Student: The target is a carrier domain-containing protein from Pseudomonas: MLEDTLKADITADYTAWIEEALENPVAQDENFLDVGGNSMIALELNKRLRKKYDIEVSIEKLFNKSIADAINHSLNQ

The starting antibody Fv, numbered sequentially along each chain, is: VH: QVQLQQSGAELVKPGASVKLSCKASGYDFTEGKINWVRQRPEQGLEWIGWIYPADGDTQYNEKFKGKATLTTDTSSSTAYMQLSRLTSEDSAVYFCARRYILPVNDYWGQGTLVTVSA VL: DIVMTQSPATLSVTPGDRVSLSCRASQSVRAWLHWYQQKSHESPRLLIKYASAPESGIPSRFSGSGSGSDFTLSINSVEPEDVGVYYCQNTYGEPLTFGAGTKLELK

Predicted complex (target, then binder):
Amino acid sequence: MLEDTLKADITADYTAWIEEALENPVAQDENFLDVGGNSMIALELNKRLRKKYDIEVSIEKLFNKSIADAINHSLNQ
Amino acid sequence: QVQLQQSGAELVKPGASVKLSCKASGYDFTEGKINWVRQRPEQGLEWIGWIYPADGDTQYNEKFKGKATLTTDTSSSTAYMQLSRLTSEDSAVYFCARRYILPVNDYWGQGTLVTVSA
Amino acid sequence: DIVMTQSPATLSVTPGDRVSLSCRASQSVRAWLHWYQQKSHESPRLLIKYASAPESGIPSRFSGSGSGSDFTLSINSVEPEDVGVYYCQNTYGEPLTFGAGTKLELK
């Protein structure tokens, strides 16, 4: 099982990247689509995740769960 | 079992180029990255860069830009590093290492000795 | 660049000794710090990942601690086969820098 501190670091980076793309603050407990995300941003974020962390987020989870839950799902798979 | 098999030792003259190989087996070569690391006796381990075989993306330590060029051949599961314009400063052992999930090197090749001598 | 500073450069020990190797980062790397062991004429081997998680198959006498910028590799009872050089590596940010290493040798 991945340690909670690693999950927190990855989630914080991902949230910051969403804020960068949308130019608005975002909380981890919000849903990606609700804050203005879209499929093109999601694909770009997966490129960044793959580059830095060698992981991807399920786009289905990202659209249907909170940002934090989507990341957690990917780290526990 | 994961294995990275590197090409044999090279003895080359200053100004030449050399192309080192790192053949991967025991996992899906396209699912991870290959790091390259230089080891000179007096300076320890130096990260050169990585390559992602799935799309050919690379990242280089700025120190090695222009010196090292990373490529792959996914049909043979082989990563390559070309070192150009060699000088005595480039004499070292060169390792490849797998980065599979999360950025850490879990399996290492045996290393390739490059000796640059007039 | 994040500079990784290891100390001491060389540590002379007797089998059974408890030892600690230090690695300090010039800025926080959070927990993205890894330890490798390199025995003479061998390639490096991953010992501890993410500051404190042992890699599979690593003897329990090896442990890691720390976070942020100050990290320790501990060997609670050194064995003769532990002779070698120990490197820490940052993977929080690029370049993915290594420390200069600590050489562990027998007296």

Tutor: Every structure and binding effect here is computed rather than measured.

Student: How do the predictions rate heavy-chain arginine 99 to histidine, with light-chain arginine 30 to serine, tryptophan 32 to aspartate and tyrosine 92 to arginine?

Tutor: Strongly negative, with no reliable pose. Originally, heavy-chain Arg99 and light-chain Arg30 form salt bridges with target Asp54 and Asp9, respectively, while light-chain Trp32 covers target Leu6, Asp9, Ile10 and Tyr53. Removing all three probably costs both charge pairing and hydrophobic burial. The starting design remains our template, the best so far.

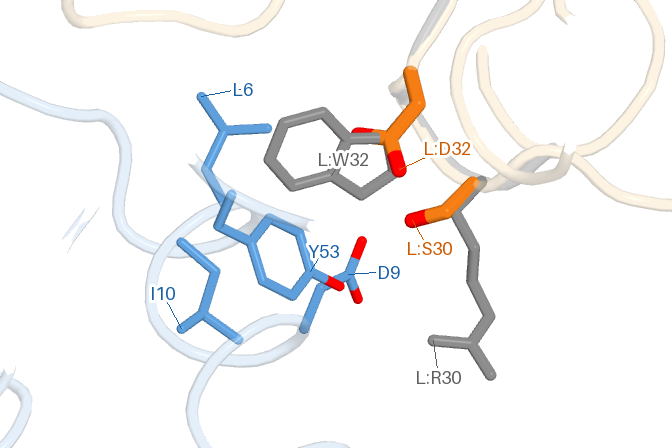
Light-chain tryptophan 32 to aspartate and arginine 30 to serine, overlaid on the earlier pose near target Leu6, Asp9 and Tyr53 (old side chains gray, new orange, target blue). Each close-up shows one of several predicted models, with close polar atoms joined by dashes; the description keeps to bonds found in a majority of the models.

Student: Could heavy-chain arginine 99 to lysine and isoleucine 101 to valine boost binding?

Tutor: No, predicted binding falls sharply, and the pose is uncertain. Heavy-chain Ile101 only grazes the target, but Arg99 also hydrogen-bonds to the backbone of target Lys51 and Lys52. Lysine keeps the charge but may lack the branched tip needed to bridge these partners.

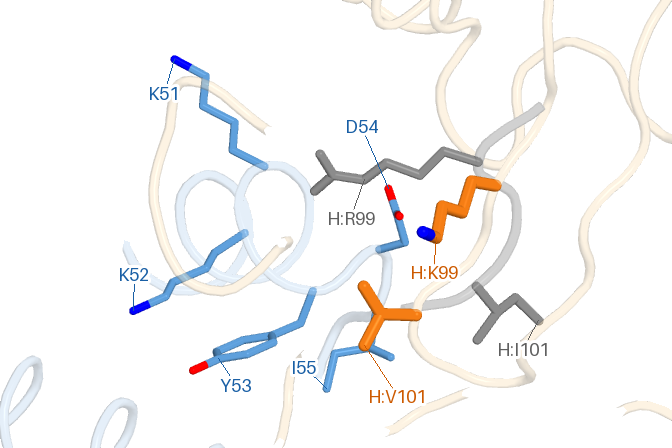
Heavy-chain arginine 99 to lysine and isoleucine 101 to valine, near target Lys51 through Ile55.

Student: In which direction do light-chain tyrosine 50 to tryptophan and tyrosine 92 to glycine push binding?

Tutor: Upward, in the model, making this the template. Tyrosine at light-chain 50 contacts target Leu6; the larger tryptophan also reaches Leu2, plausibly burying more hydrophobic surface. Light-chain Arg30 gains hydrogen bonds to target Asp9's backbone and Tyr53, while position 92 stays marginal. Either substitution could contribute.

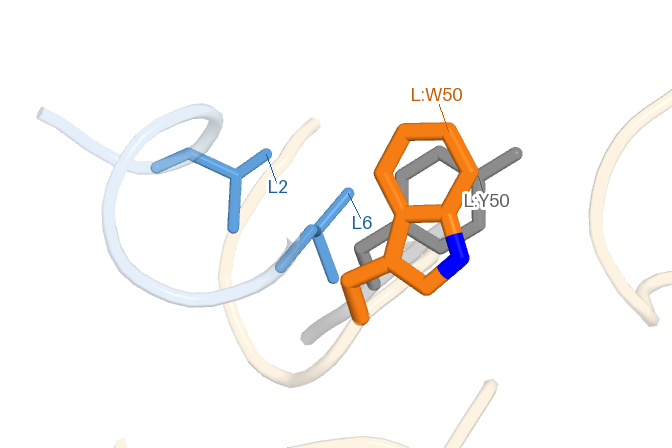
Light-chain tyrosine 50 to tryptophan beside target Leu2 and Leu6.

Student: Are heavy-chain isoleucine 101 to arginine and light-chain alanine 53 to threonine likely to strengthen binding?

Tutor: No, they are predicted to be about neutral, so the template stands. The arginine adds a hydrogen bond to target Gln77's backbone, while the threonine loses alanine's contact with target Leu2. These may cancel.

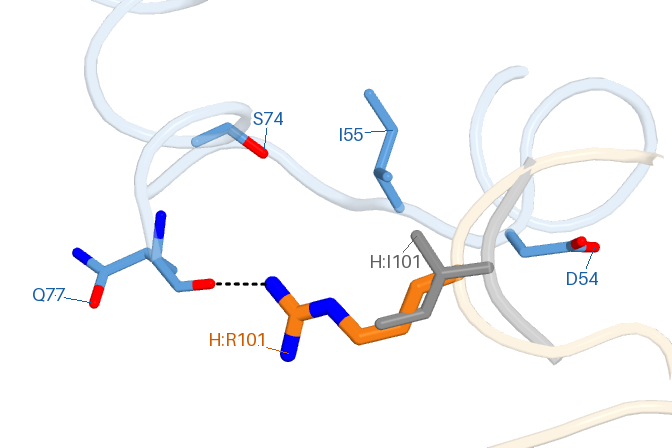
Heavy-chain isoleucine 101 to arginine near target Asp54, Ile55 and Gln77.

Student: Is the effect of heavy-chain aspartate 57 to isoleucine and tyrosine 100 to isoleucine positive, negative or null?

Tutor: Negative for predicted affinity. Heavy-chain Asp57 loses its faint contact with target Lys51, and Ile100 merely brushes target Asp54. Heavy-chain Ile101 actually gains packing against target Ile55, so contacts explain little. Removing a negative charge near a lysine may matter.

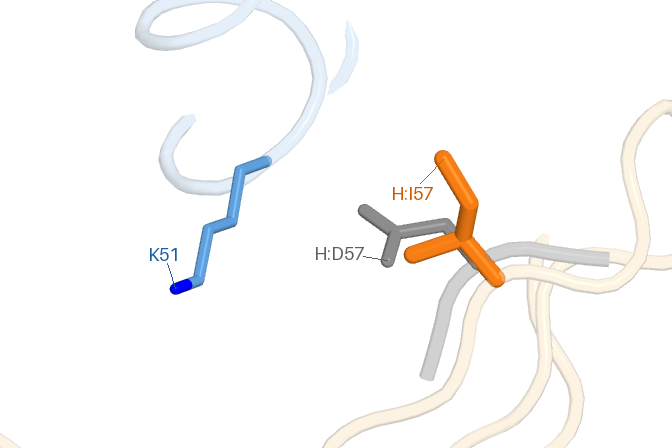
Heavy-chain aspartate 57 to isoleucine near target Lys51.

Student: Your verdict on heavy-chain tyrosine 52 to phenylalanine and arginine 99 to isoleucine: help, hindrance or neither?

Tutor: A major hindrance, computationally. The phenylalanine rests against target Arg50, but isoleucine cannot reproduce arginine's polar bonds. Heavy-chain Lys33 also loses its salt bridge to target Asp54, and heavy-chain Leu102 its hydrogen bonds to target Tyr53 and Asp54. Arg99 may organize its neighbors.

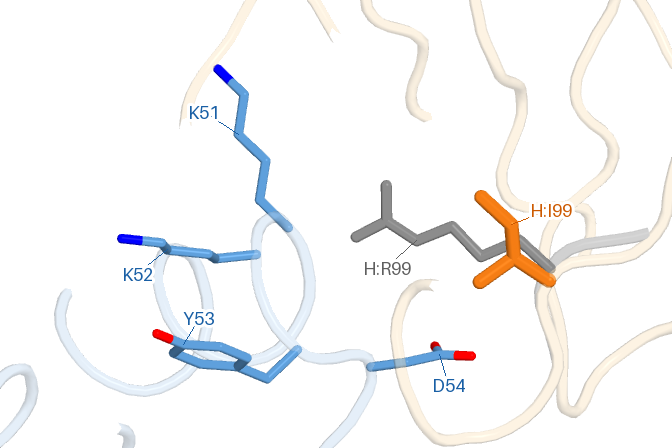
Heavy-chain arginine 99 to isoleucine beside target Lys51 through Asp54.

Student: Rate heavy-chain aspartate 28 to threonine, with light-chain alanine 31 to leucine, tryptophan 50 to tyrosine and alanine 51 to valine.

Tutor: Negative, the model suggests. Light-chain Leu31 gains packing against target Thr5, Leu6 and Asp9, but Tyr50 no longer reaches target Leu2, and light-chain Arg30 and Trp32 each lose some contact with target Asp9. The smaller ring or crowding by leucine could be responsible; the other substituted positions make no lasting contact.

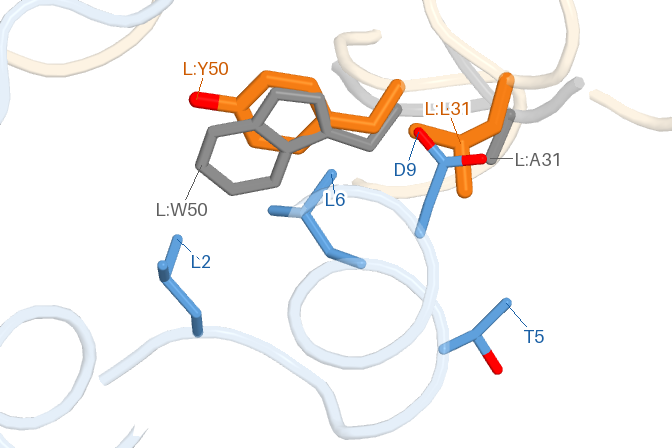
Light-chain alanine 31 to leucine and tryptophan 50 to tyrosine, near target Leu2, Thr5, Leu6 and Asp9.

Student: Could heavy-chain tryptophan 50 to glutamine and arginine 99 to lysine improve binding?

Tutor: No, expected binding drops steeply, without a trustworthy pose. The variant removes a ring lying against target Lys51 along with the arginine bonded to that residue's backbone. Both losses may count.

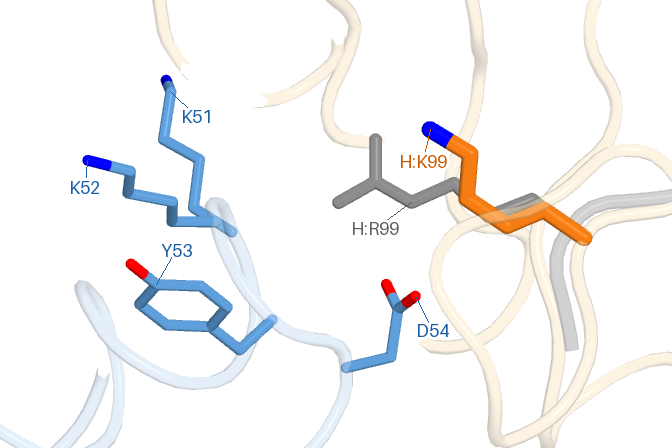
Heavy-chain arginine 99 to lysine, overlaid on the earlier pose beside target Lys51 through Asp54.

Student: Which way does binding move with heavy-chain threonine 58 to valine and tyrosine 100 to leucine, plus light-chain alanine 31 to methionine and glycine 92 to phenylalanine?

Tutor: Far downward, by prediction, and no dependable pose emerges. None of the original residues does more than skim the target, so lost contacts don't explain it. Added bulk or altered loop shapes might.

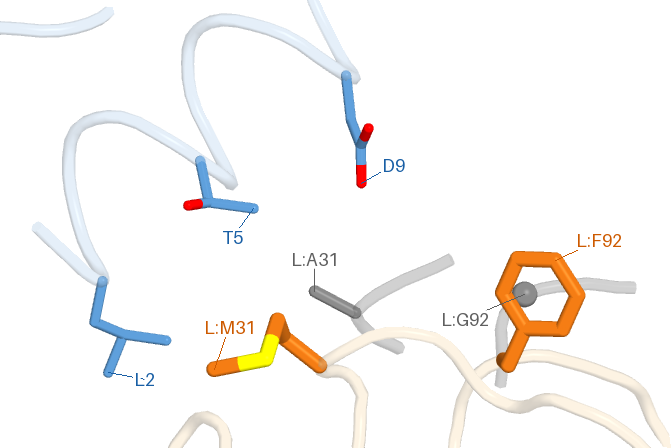
Light-chain alanine 31 to methionine and glycine 92 to phenylalanine, with target Leu2, Thr5 and Asp9.

Student: Are heavy-chain arginine 99 to lysine and light-chain arginine 30 to glycine likely to tighten binding?

Tutor: No, they probably weaken it greatly; the model cannot place the antibody with confidence. Glycine forfeits light-chain Arg30's salt bridges to target Asp9 and Asp13. However, heavy-chain Lys99 has accompanied this outcome with different partners, making it the likelier cause.

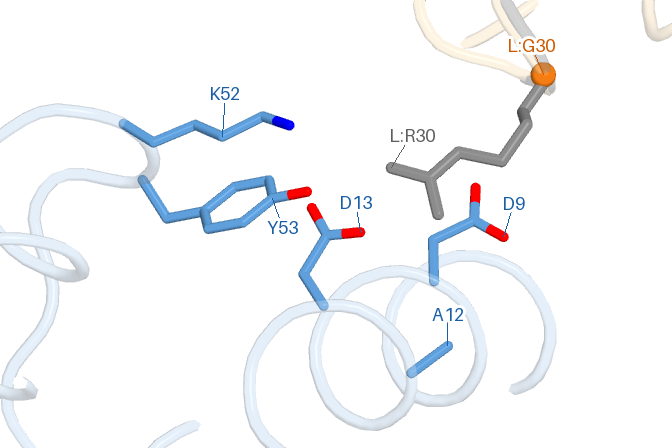
Light-chain arginine 30 to glycine, overlaid on the earlier pose near target Asp9, Asp13 and Tyr53.

Student: What is the effect of heavy-chain proline 103 to glutamine and light-chain leucine 96 to proline?

Tutor: Positive for computed affinity, and both enter the template. Heavy-chain Pro103 leans on target Tyr53. Glutamine instead hydrogen-bonds to target Lys52's backbone and, through its own backbone, to target Asp54; proline has no backbone NH to donate. Heavy-chain Leu102 also gains packing against target Ile55. Light-chain Pro96 makes no stable contact, though it could act indirectly.

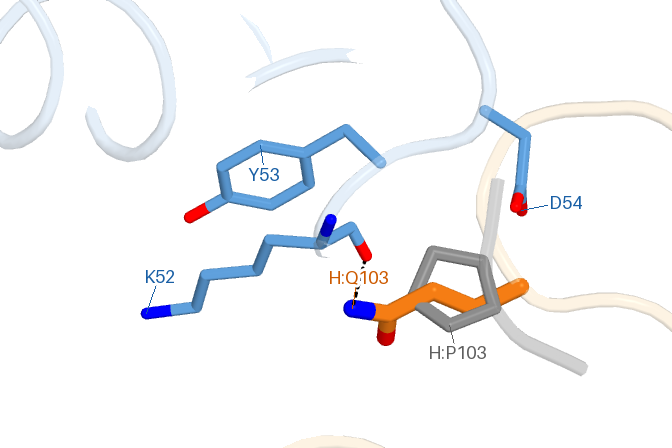
Heavy-chain proline 103 to glutamine beside target Lys52, Tyr53 and Asp54.

Student: Help, hindrance or neither: heavy-chain lysine 33 to arginine and tyrosine 100 to phenylalanine, with light-chain arginine 30 to histidine and serine 52 to proline?

Tutor: A large predicted hindrance, which the contacts scarcely explain. Heavy-chain Arg33 keeps lysine's bonds to target Arg50, Lys51 and Asp54, and Phe100 stays peripheral. Light-chain His30 swaps the salt bridge with target Asp9 for a hydrogen bond, while Pro52 meets target Glu3. The proline might strain its loop.

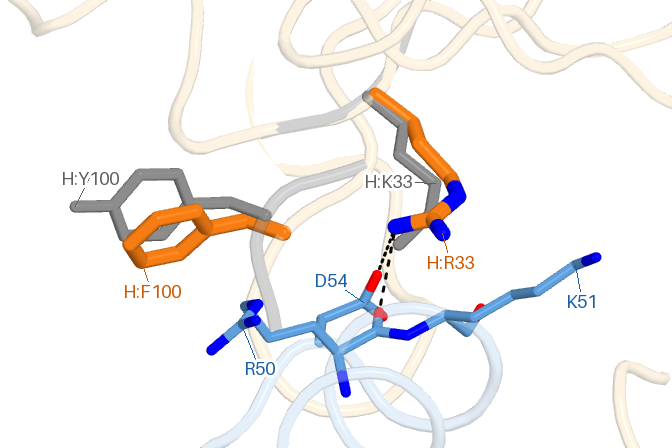
Heavy-chain lysine 33 to arginine and tyrosine 100 to phenylalanine, near target Arg50, Lys51 and Asp54.

Student: How would you rate heavy-chain tyrosine 100 to arginine and leucine 102 to tyrosine, with light-chain arginine 30 to lysine and alanine 51 to proline?

Tutor: Very negative, most likely. Heavy-chain Tyr102 adds contacts with target Leu2 and Ile10, and light-chain Lys30 still pairs with target Asp9; the other substitutions hardly reach the target. Yet heavy-chain Lys33 loses target Lys51, and light-chain Trp32 stops packing against target Asp9. The bulkier tyrosine may shift the fit.

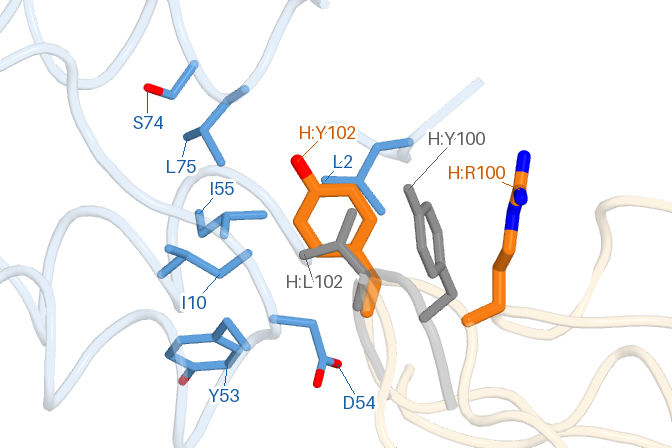
Heavy-chain leucine 102 to tyrosine and tyrosine 100 to arginine, near target Leu2, Ile10, Asp54 and Ile55.

Student: Could heavy-chain aspartate 55 to tyrosine and arginine 99 to isoleucine boost affinity?

Tutor: No, modelled affinity falls substantially. Heavy-chain position 55 trades a salt bridge with target Lys51 for packing and a hydrogen bond with target Arg50. Isoleucine again drops arginine's bonds to target Lys51, Lys52 and Asp54, probably the larger loss.

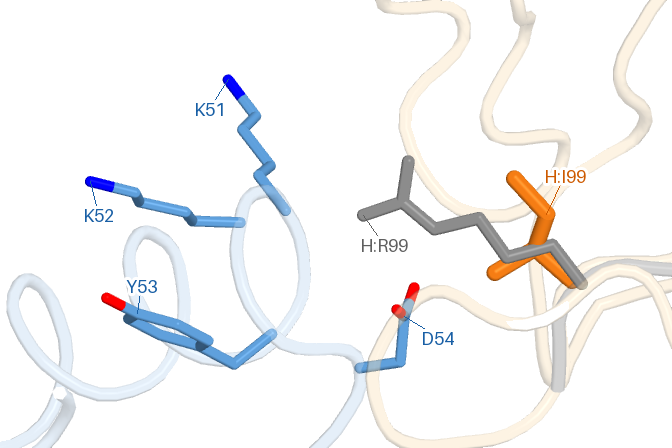
Heavy-chain arginine 99 to isoleucine beside target Lys51 through Asp54.

Student: Where do heavy-chain isoleucine 101 to tyrosine and asparagine 105 to leucine, with light-chain arginine 30 to histidine and glycine 92 to tyrosine, push binding?

Tutor: Upward, by prediction, so all are kept. Where isoleucine made glancing contact, heavy-chain Tyr101 packs against target Ile55 and Gln77 and hydrogen-bonds to Leu75's backbone, plausibly driving the gain. Heavy-chain Leu105 and light-chain Tyr92 make little or no contact. Light-chain His30 again hydrogen-bonds to target Asp9, so that salt bridge appears dispensable.

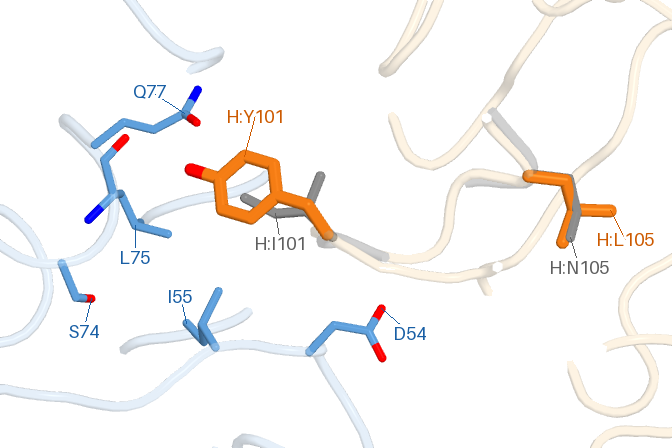
Heavy-chain isoleucine 101 to tyrosine and asparagine 105 to leucine, with target Ile55, Leu75 and Gln77.

Student: Which design is best overall?

Tutor: That last variant, with a confidently modelled interface and far better predicted binding than the start: VH: QVQLQQSGAELVKPGASVKLSCKASGYDFTEGKINWVRQRPEQGLEWIGWIYPADGDTQYNEKFKGKATLTTDTSSSTAYMQLSRLTSEDSAVYFCARRYYLQVLDYWGQGTLVTVSA VL: DIVMTQSPATLSVTPGDRVSLSCRASQSVHAWLHWYQQKSHESPRLLIKWASAPESGIPSRFSGSGSGSDFTLSINSVEPEDVGVYYCQNTYGEPPTFGAGTKLELK

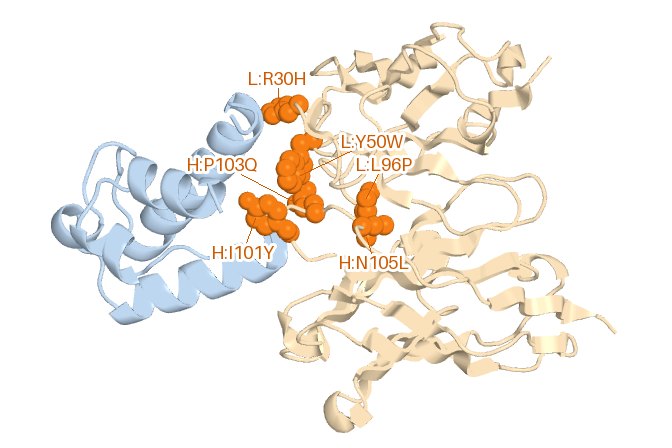
The final complex, target pale blue and binder pale orange, with side chains that differ from the start as orange spheres.

Student: What does this target want from a binder?

Tutor: The predictions favor a polar grip on target Arg50 through Asp54, flanked by hydrophobic packing. In the heavy chain, Arg99 and Lys33 pair with target Asp54 and bond to nearby backbone, supported by Gln103, while Asp55 and Asp57 complement target Lys51. Heavy-chain Tyr101 and Leu102 supply aromatic and aliphatic cover around target Ile55 and Leu75.

In the light chain, they favor large rings, Trp32 and Trp50, over target Leu2, Leu6, Ile10 and Tyr53, and a hydrogen-bond donor at 30 for target Asp9.

Above all, they argue against replacing heavy-chain Arg99, even with lysine. Extra bulk at light-chain 31 or heavy-chain 102, and proline at light-chain 51 or 52, also look unfavorable, though no substitution appears alone and each attribution remains an inference.